The target was a bacterial 4Fe-4S ferredoxin-type domain-containing protein, with the sequence: MVVITDECINCSACVDECENSAIYNAGEEFQLNGTTNAPLSEDYTFIVPELCTDCKSCIDVCAVSAIVEQ

The starting binder was a nanobody (VHH) of 124 residues: EVQLVESGGGLVQPGGSLRLSCAASGRTDNILSMGWYRQAPGKGRELVAGINVRRGKTGYADSVKGRFTISRDNAKNTLYLQMNSLRPEDTAVYYCAFNPLVYIYGRRRVLKYWGQGTLVTVSS

The two are predicted to dock like this:
Amino acid sequence: MVVITDECINCSACVDECENSAIYNAGEEFQLNGTTNAPLSEDYTFIVPELCTDCKSCIDVCAVSAIVEQ
Amino acid sequence: EVQLVESGGGLVQPGGSLRLSCAASGRTDNILSMGWYRQAPGKGRELVAGINVRRGKTGYADSVKGRFTISRDNAKNTLYLQMNSLRPEDTAVYYCAFNPLVYIYGRRRVLKYWGQGTLVTVSS
């Protein structure tokens, strides 16, 4: 499982890299199954687990190494 | 709308220092992130240093840790990058970026504004 840690500085590089659009900026609403959902975090870029395929391409684009596998 | 203007670039010898400034104007409320990026010839733009404004946390790319320091002056809406122990591989156009959280048609969205860039050349 890929997670974003508190090392994140909200640069948004990982958001554009995710081909499944599973990563959202802090404070942004997201769509899941046709329903608009409240952001999962107000302070950090976040991953929507239901949309993530664990492809891990986001790990390499994070310059501060805030994205890790658990 | 945010306008960003970088300054402080120039030619410096290896081992030297430069301080970059990024002056912000316009709607500068509710900023989530501020950062410095660089782009060397023939390469993509990469993050150098950033600030998570909500948490007050700074972060640095491994290539600049211990040599570069990001800081800001909230009273003047200015972001700084102190660059010490400069190396030829630090040669690049440096850009600042601000990421505000804004309200667009009933939804919150994070935008990204870029400056025009300032050239840093590290050469003997």

The site lay mainly on target loops and included E7 to S12, N25 to E29, E42 to Y44, and A63. It combined the hydrophobic I9 with accessible backbone groups and several acidic side chains. All three of the binder's complementarity-determining regions (CDRs) reached it, as did framework residue L47. Residues are numbered sequentially along each chain, not by an antibody scheme.

Structures and binding outcomes alike were a computer model's predictions about the interface, not measurements. In each round, a script made one substitution in the incumbent, the best design so far.

## Round 1: L101I

L101I, in CDR3, weakened predicted binding. Leucine had only grazed target A26, and isoleucine made no lasting contact. Binder S33, N52 and N99 also lost hydrogen bonds to the target backbone at I9, D43 and N10 respectively, suggesting a shift in how the nanobody sat.

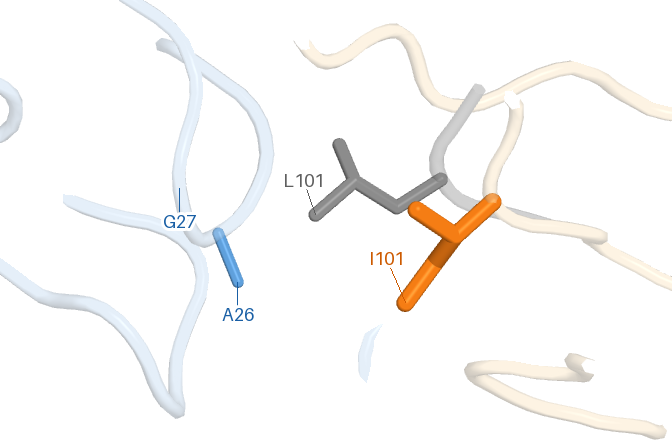
L101I beside target A26 and G27, with the old side chain in gray, the new one in orange and target residues in blue. Only one of the repeated predictions is pictured each time, with dashes for its possible hydrogen bonds; the text counts only contacts that most of the models share.

## Round 2: I51L

Predicted binding was essentially unchanged by I51L in CDR2, so the incumbent stayed. Both isomers merely brushed target I9, leaving little contact for a change in branching to alter.

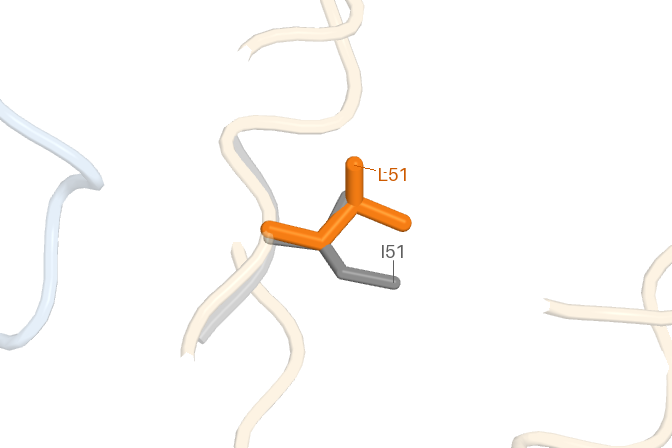
The I51L substitution, with no target residue near enough to be drawn.

## Round 3: G50R

With G50R in CDR2, predicted binding became far weaker. Glycine had lightly touched target I9, whereas the arginine variant could not be placed reliably on the target. A long side chain may not have fitted, although no dependable structure was available to confirm this.

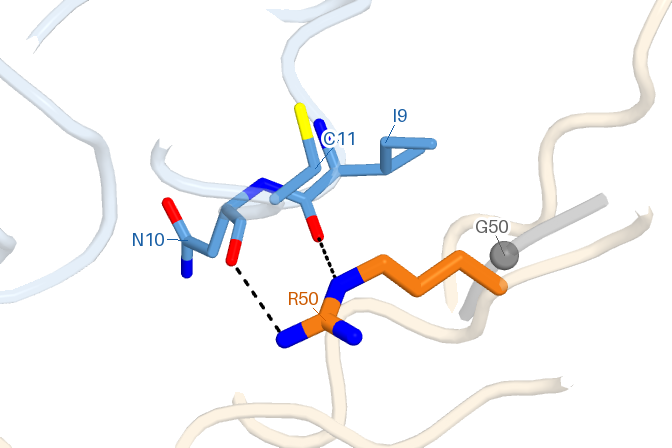
G50R with target I9, N10 and C11.

## Round 4: L101V

The CDR3 substitution L101V gave weaker predicted binding. Valine lost leucine's marginal contact with target A26. Despite some gains elsewhere, binder R108 lost its salt bridge to target E42, binder V110 its packing against target E28, and binder N99 its bond to the target N10 backbone. As with isoleucine, the effects spread beyond the substituted position.

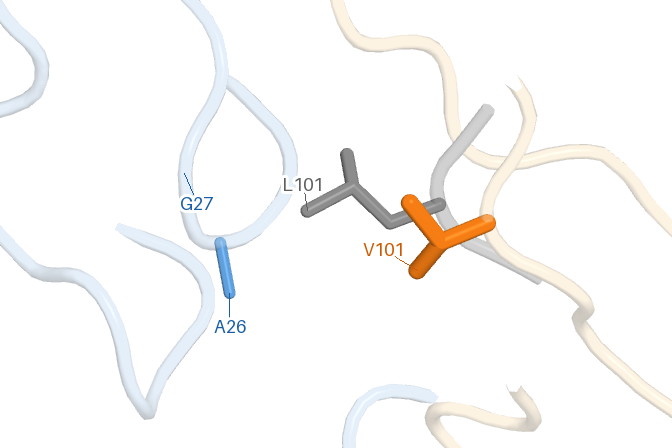
L101V near target A26 and G27.

## Round 5: L101N

Predicted binding was also weaker with L101N. Asparagine grazed target A26 just as leucine had, and binder R54 gained packing against target D43, so the contacts did not explain the decline. Taken together, the three replacements suggested that leucine helped to shape CDR3.

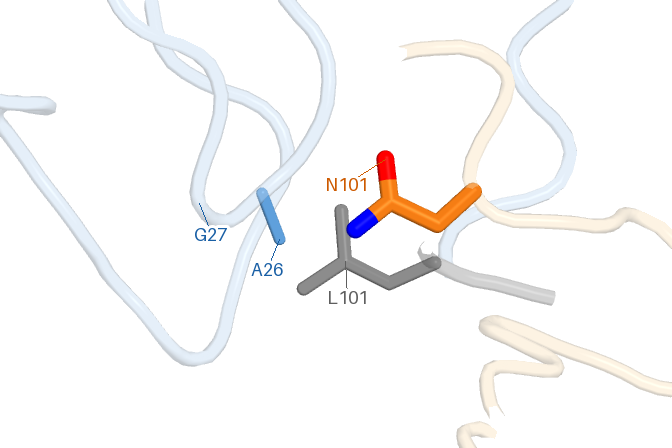
L101N alongside target A26 and G27.

## Round 6: R109K

R109K, in CDR3, left predicted binding about the same and was not retained. Arginine and lysine both made only glancing contact with target E28, and both offered a positive charge near this acidic loop.

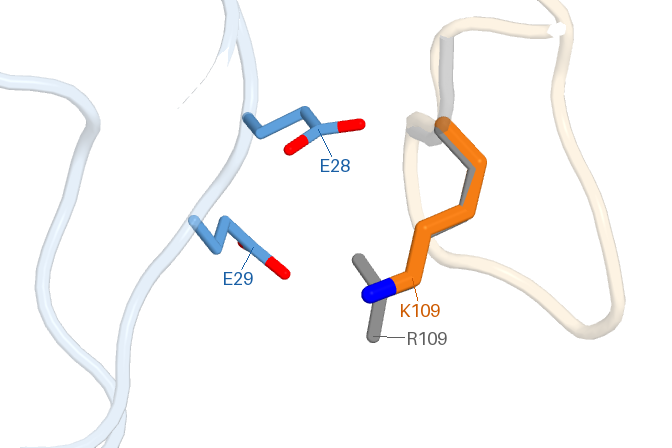
R109K with target E28 and E29.

## Round 7: R55K

The CDR2 substitution R55K made no appreciable difference to predicted binding, and the incumbent remained. Lysine reproduced arginine's packing against target D43 and Y44 and its salt bridge to D43, as might be expected of another long, basic side chain.

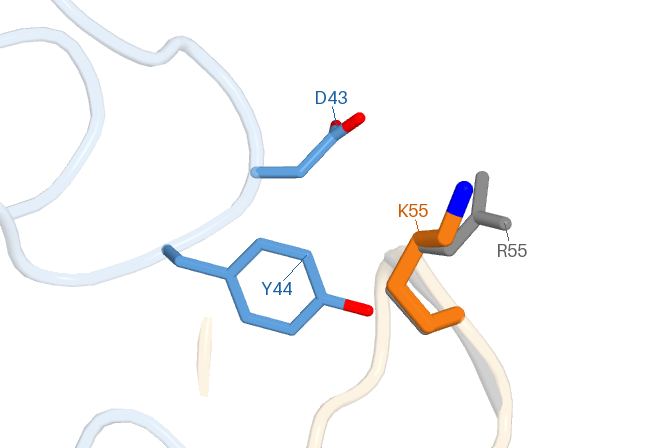
R55K beside target D43 and Y44.

## Round 8: N52Y

N52Y, in CDR2, led to weaker predicted binding. Asparagine had hydrogen-bonded to the target backbone at C8 and D43 while resting against I9. Tyrosine kept the D43 bond and lay against target I9 and N10, but lost the C8 bond. Binder S33 and N99 also gave up bonds to the target backbone, perhaps because the ring crowded their surroundings.

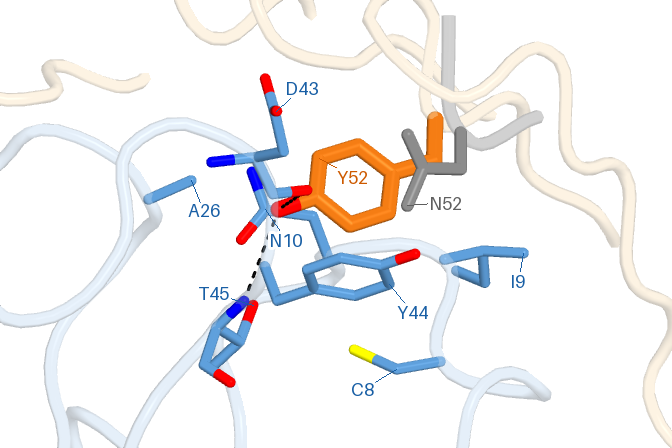
N52Y among target residues including C8, I9, N10 and D43.

## Round 9: S33L

Predicted binding grew stronger with S33L in CDR1, and this variant became the incumbent. Serine had contacted target N10 and hydrogen-bonded to the backbone of I9 and N10. Leucine traded those bonds for packing across target I9, N10 and C11, while binder L32 and R54 gained packing against target N10 and D43 respectively. Broader nonpolar coverage of the loop apparently outweighed the lost bonds.

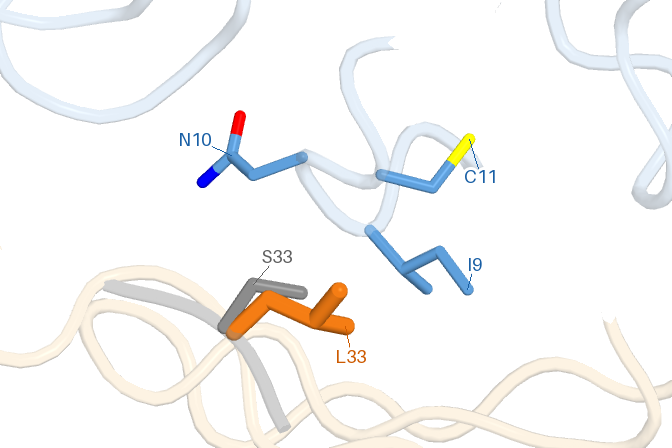
S33L with target I9, N10 and C11.

## Round 10: R55V

R55V, in CDR2, strengthened predicted binding and was carried forward with S33L. Valine still lay against target D43 and Y44 but could not form the salt bridge, and binder N52 gained a hydrogen bond to target N10. Charge at position 55 thus seemed dispensable, possibly because binder R54 already paired with D43. A compact side chain may have provided the packing at less cost in flexibility than arginine or lysine.

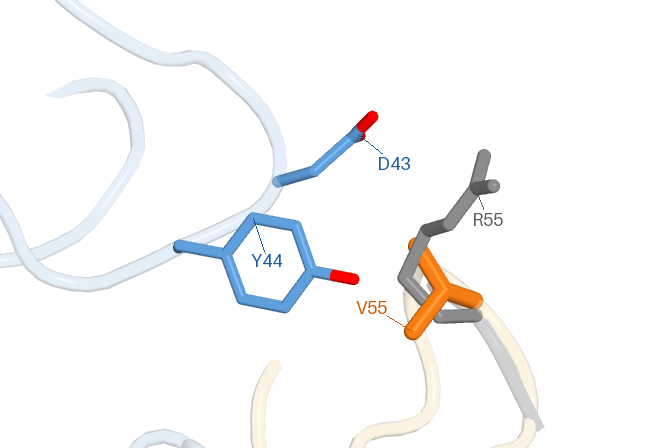
R55V next to target D43 and Y44.

## Round 11: G50E

G50E, in CDR2, made predicted binding much weaker. Glycine's light contact with target I9 gave way to a complex with no trustworthy arrangement. Since side chains of opposite charge had now fared alike, lack of space or a need for glycine's backbone flexibility seemed a likelier cause than electrostatics.

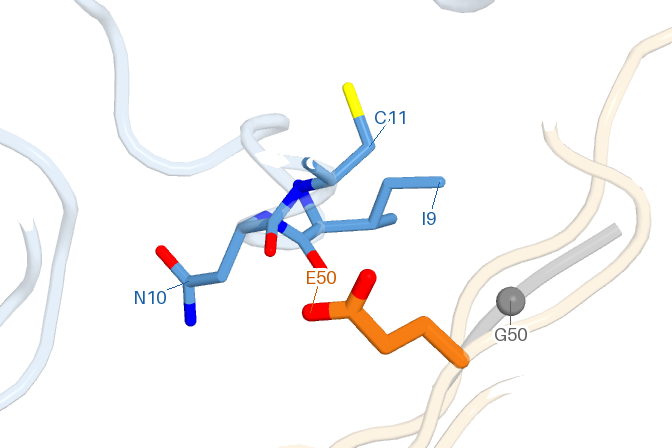
G50E near target I9, N10 and C11.

## Round 12: N52L

Far weaker predicted binding followed N52L in CDR2. Leucine rested against target I9 and N10 but could not make asparagine's hydrogen bonds to N10 and to the C8 and D43 backbone. Binder L33 also lost its packing, and new contacts from binder Y37 and K57 evidently did not compensate. Together with the tyrosine result, this suggested that the small amide anchored CDR2 between two target loops.

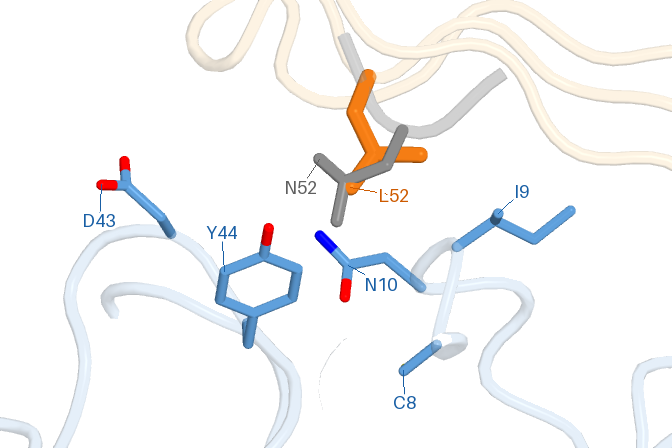
N52L amid target C8, I9, N10, D43 and Y44.

## Round 13: V110Y

The CDR3 variant V110Y was predicted to bind more weakly. Valine had sat against target N25 and E28, with its own backbone hydrogen-bonded to E28. Tyrosine kept N25 and reached target S12 and the N10 backbone, but lost E28, while binder R108 no longer packed against target G27. The larger residue probably loosened the hold of CDR3 on that loop.

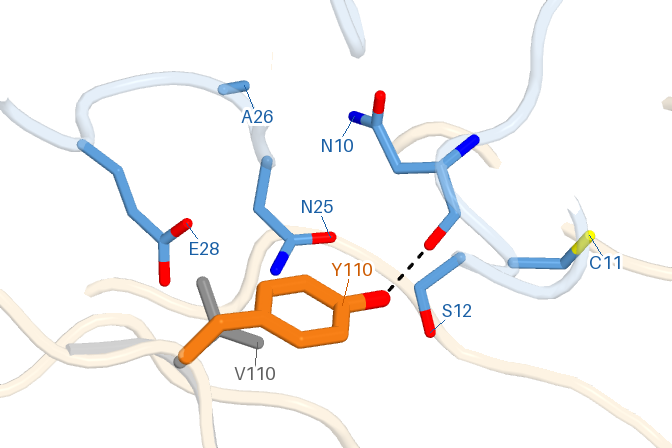
V110Y with target residues including N10, S12, N25 and E28.

## Round 14: N99S

Predicted binding held roughly steady with N99S in CDR3, which was not adopted. Although hydrogen-bonded to the target in the starting design, asparagine only skimmed target N10, C11 and S12 in the incumbent. Serine made no consistent contact, so there had apparently been little to lose.

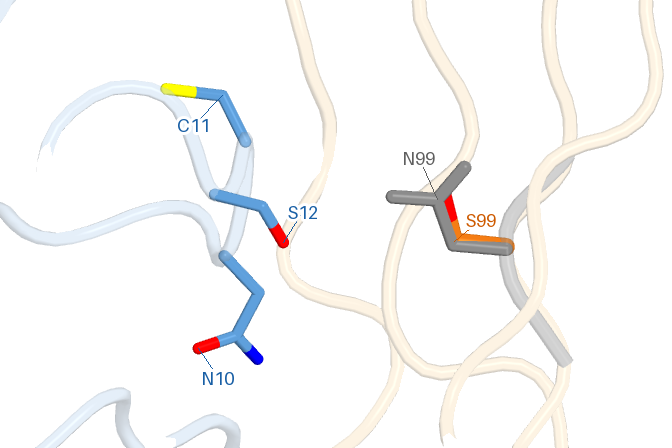
N99S near target N10, C11 and S12.

## Round 15: L33K

L33K, in CDR1, sharply weakened predicted binding. Lysine still lay against target N10 and C11 and added hydrogen bonds to their backbone, but it lost leucine's contact with I9. Binder K112 also lost its bond to the target C11 backbone. Uncovering I9 and partly burying a charge may have cost more than the new bonds returned.

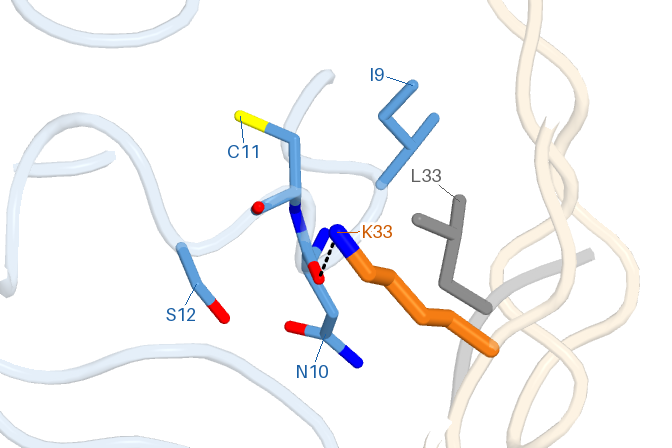
L33K beside target I9, N10, C11 and S12.

## Round 16: R54N

With R54N in CDR2, predicted binding was weaker. Asparagine preserved both the hydrogen bond to the target E42 backbone and the packing against target D43, losing only the salt bridge to D43. Positive charge therefore appeared to matter here, in contrast to neighbouring position 55.

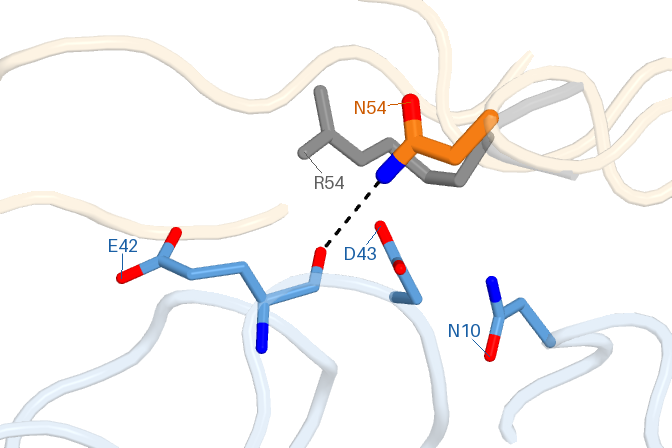
R54N with target N10, E42 and D43.

## Round 17: L33V

Predicted binding was far weaker after L33V in CDR1. Where leucine had spanned target I9, N10 and C11, the shorter valine reached only N10. Hydrophobicity alone seemed insufficient without the length to cover the loop.

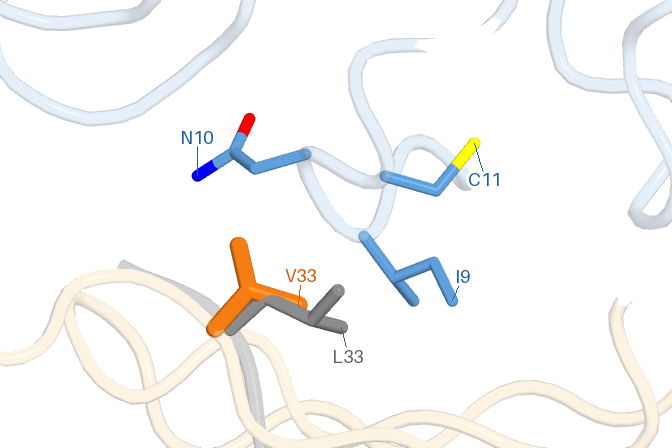
L33V alongside target I9, N10 and C11.

## The final design and the target's preferences

The best design was the incumbent from round 10, carrying S33L and R55V. Its predicted binding was far stronger than that of the starting nanobody, and its interface was modelled with moderate confidence.

Its sequence was: EVQLVESGGGLVQPGGSLRLSCAASGRTDNILLMGWYRQAPGKGRELVAGINVRVGKTGYADSVKGRFTISRDNAKNTLYLQMNSLRPEDTAVYYCAFNPLVYIYGRRRVLKYWGQGTLVTVSS

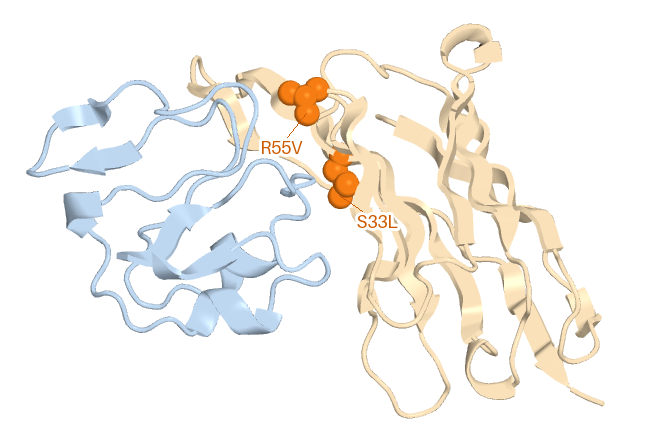
The final complex, with the target in pale blue, the binder in pale orange and the substituted side chains L33 and V55 as orange spheres.

The predictions favored an interface centred on target C8 to C11. Binder position 33 was best served by leucine, nonpolar and long enough to cover target I9 to C11, and position 52 by asparagine, whose hydrogen bonds linked that loop to target D43. Opposite target D43 and Y44, the preferred arrangement was a positive charge at binder position 54 and a compact hydrophobic residue at 55. In CDR3, valine at 110 and leucine at 101 suited target N25 to E28 better than the alternatives tried, while modest changes at binder positions 51, 99 and 109 made little difference.

The predictions argued most strongly against replacing binder G50 with a large charged residue, placing lysine or valine at 33, or exchanging the amide at 52 for leucine. They also disfavored tyrosine at 52 or 110, replacement of L101, and removal of the charge at 54.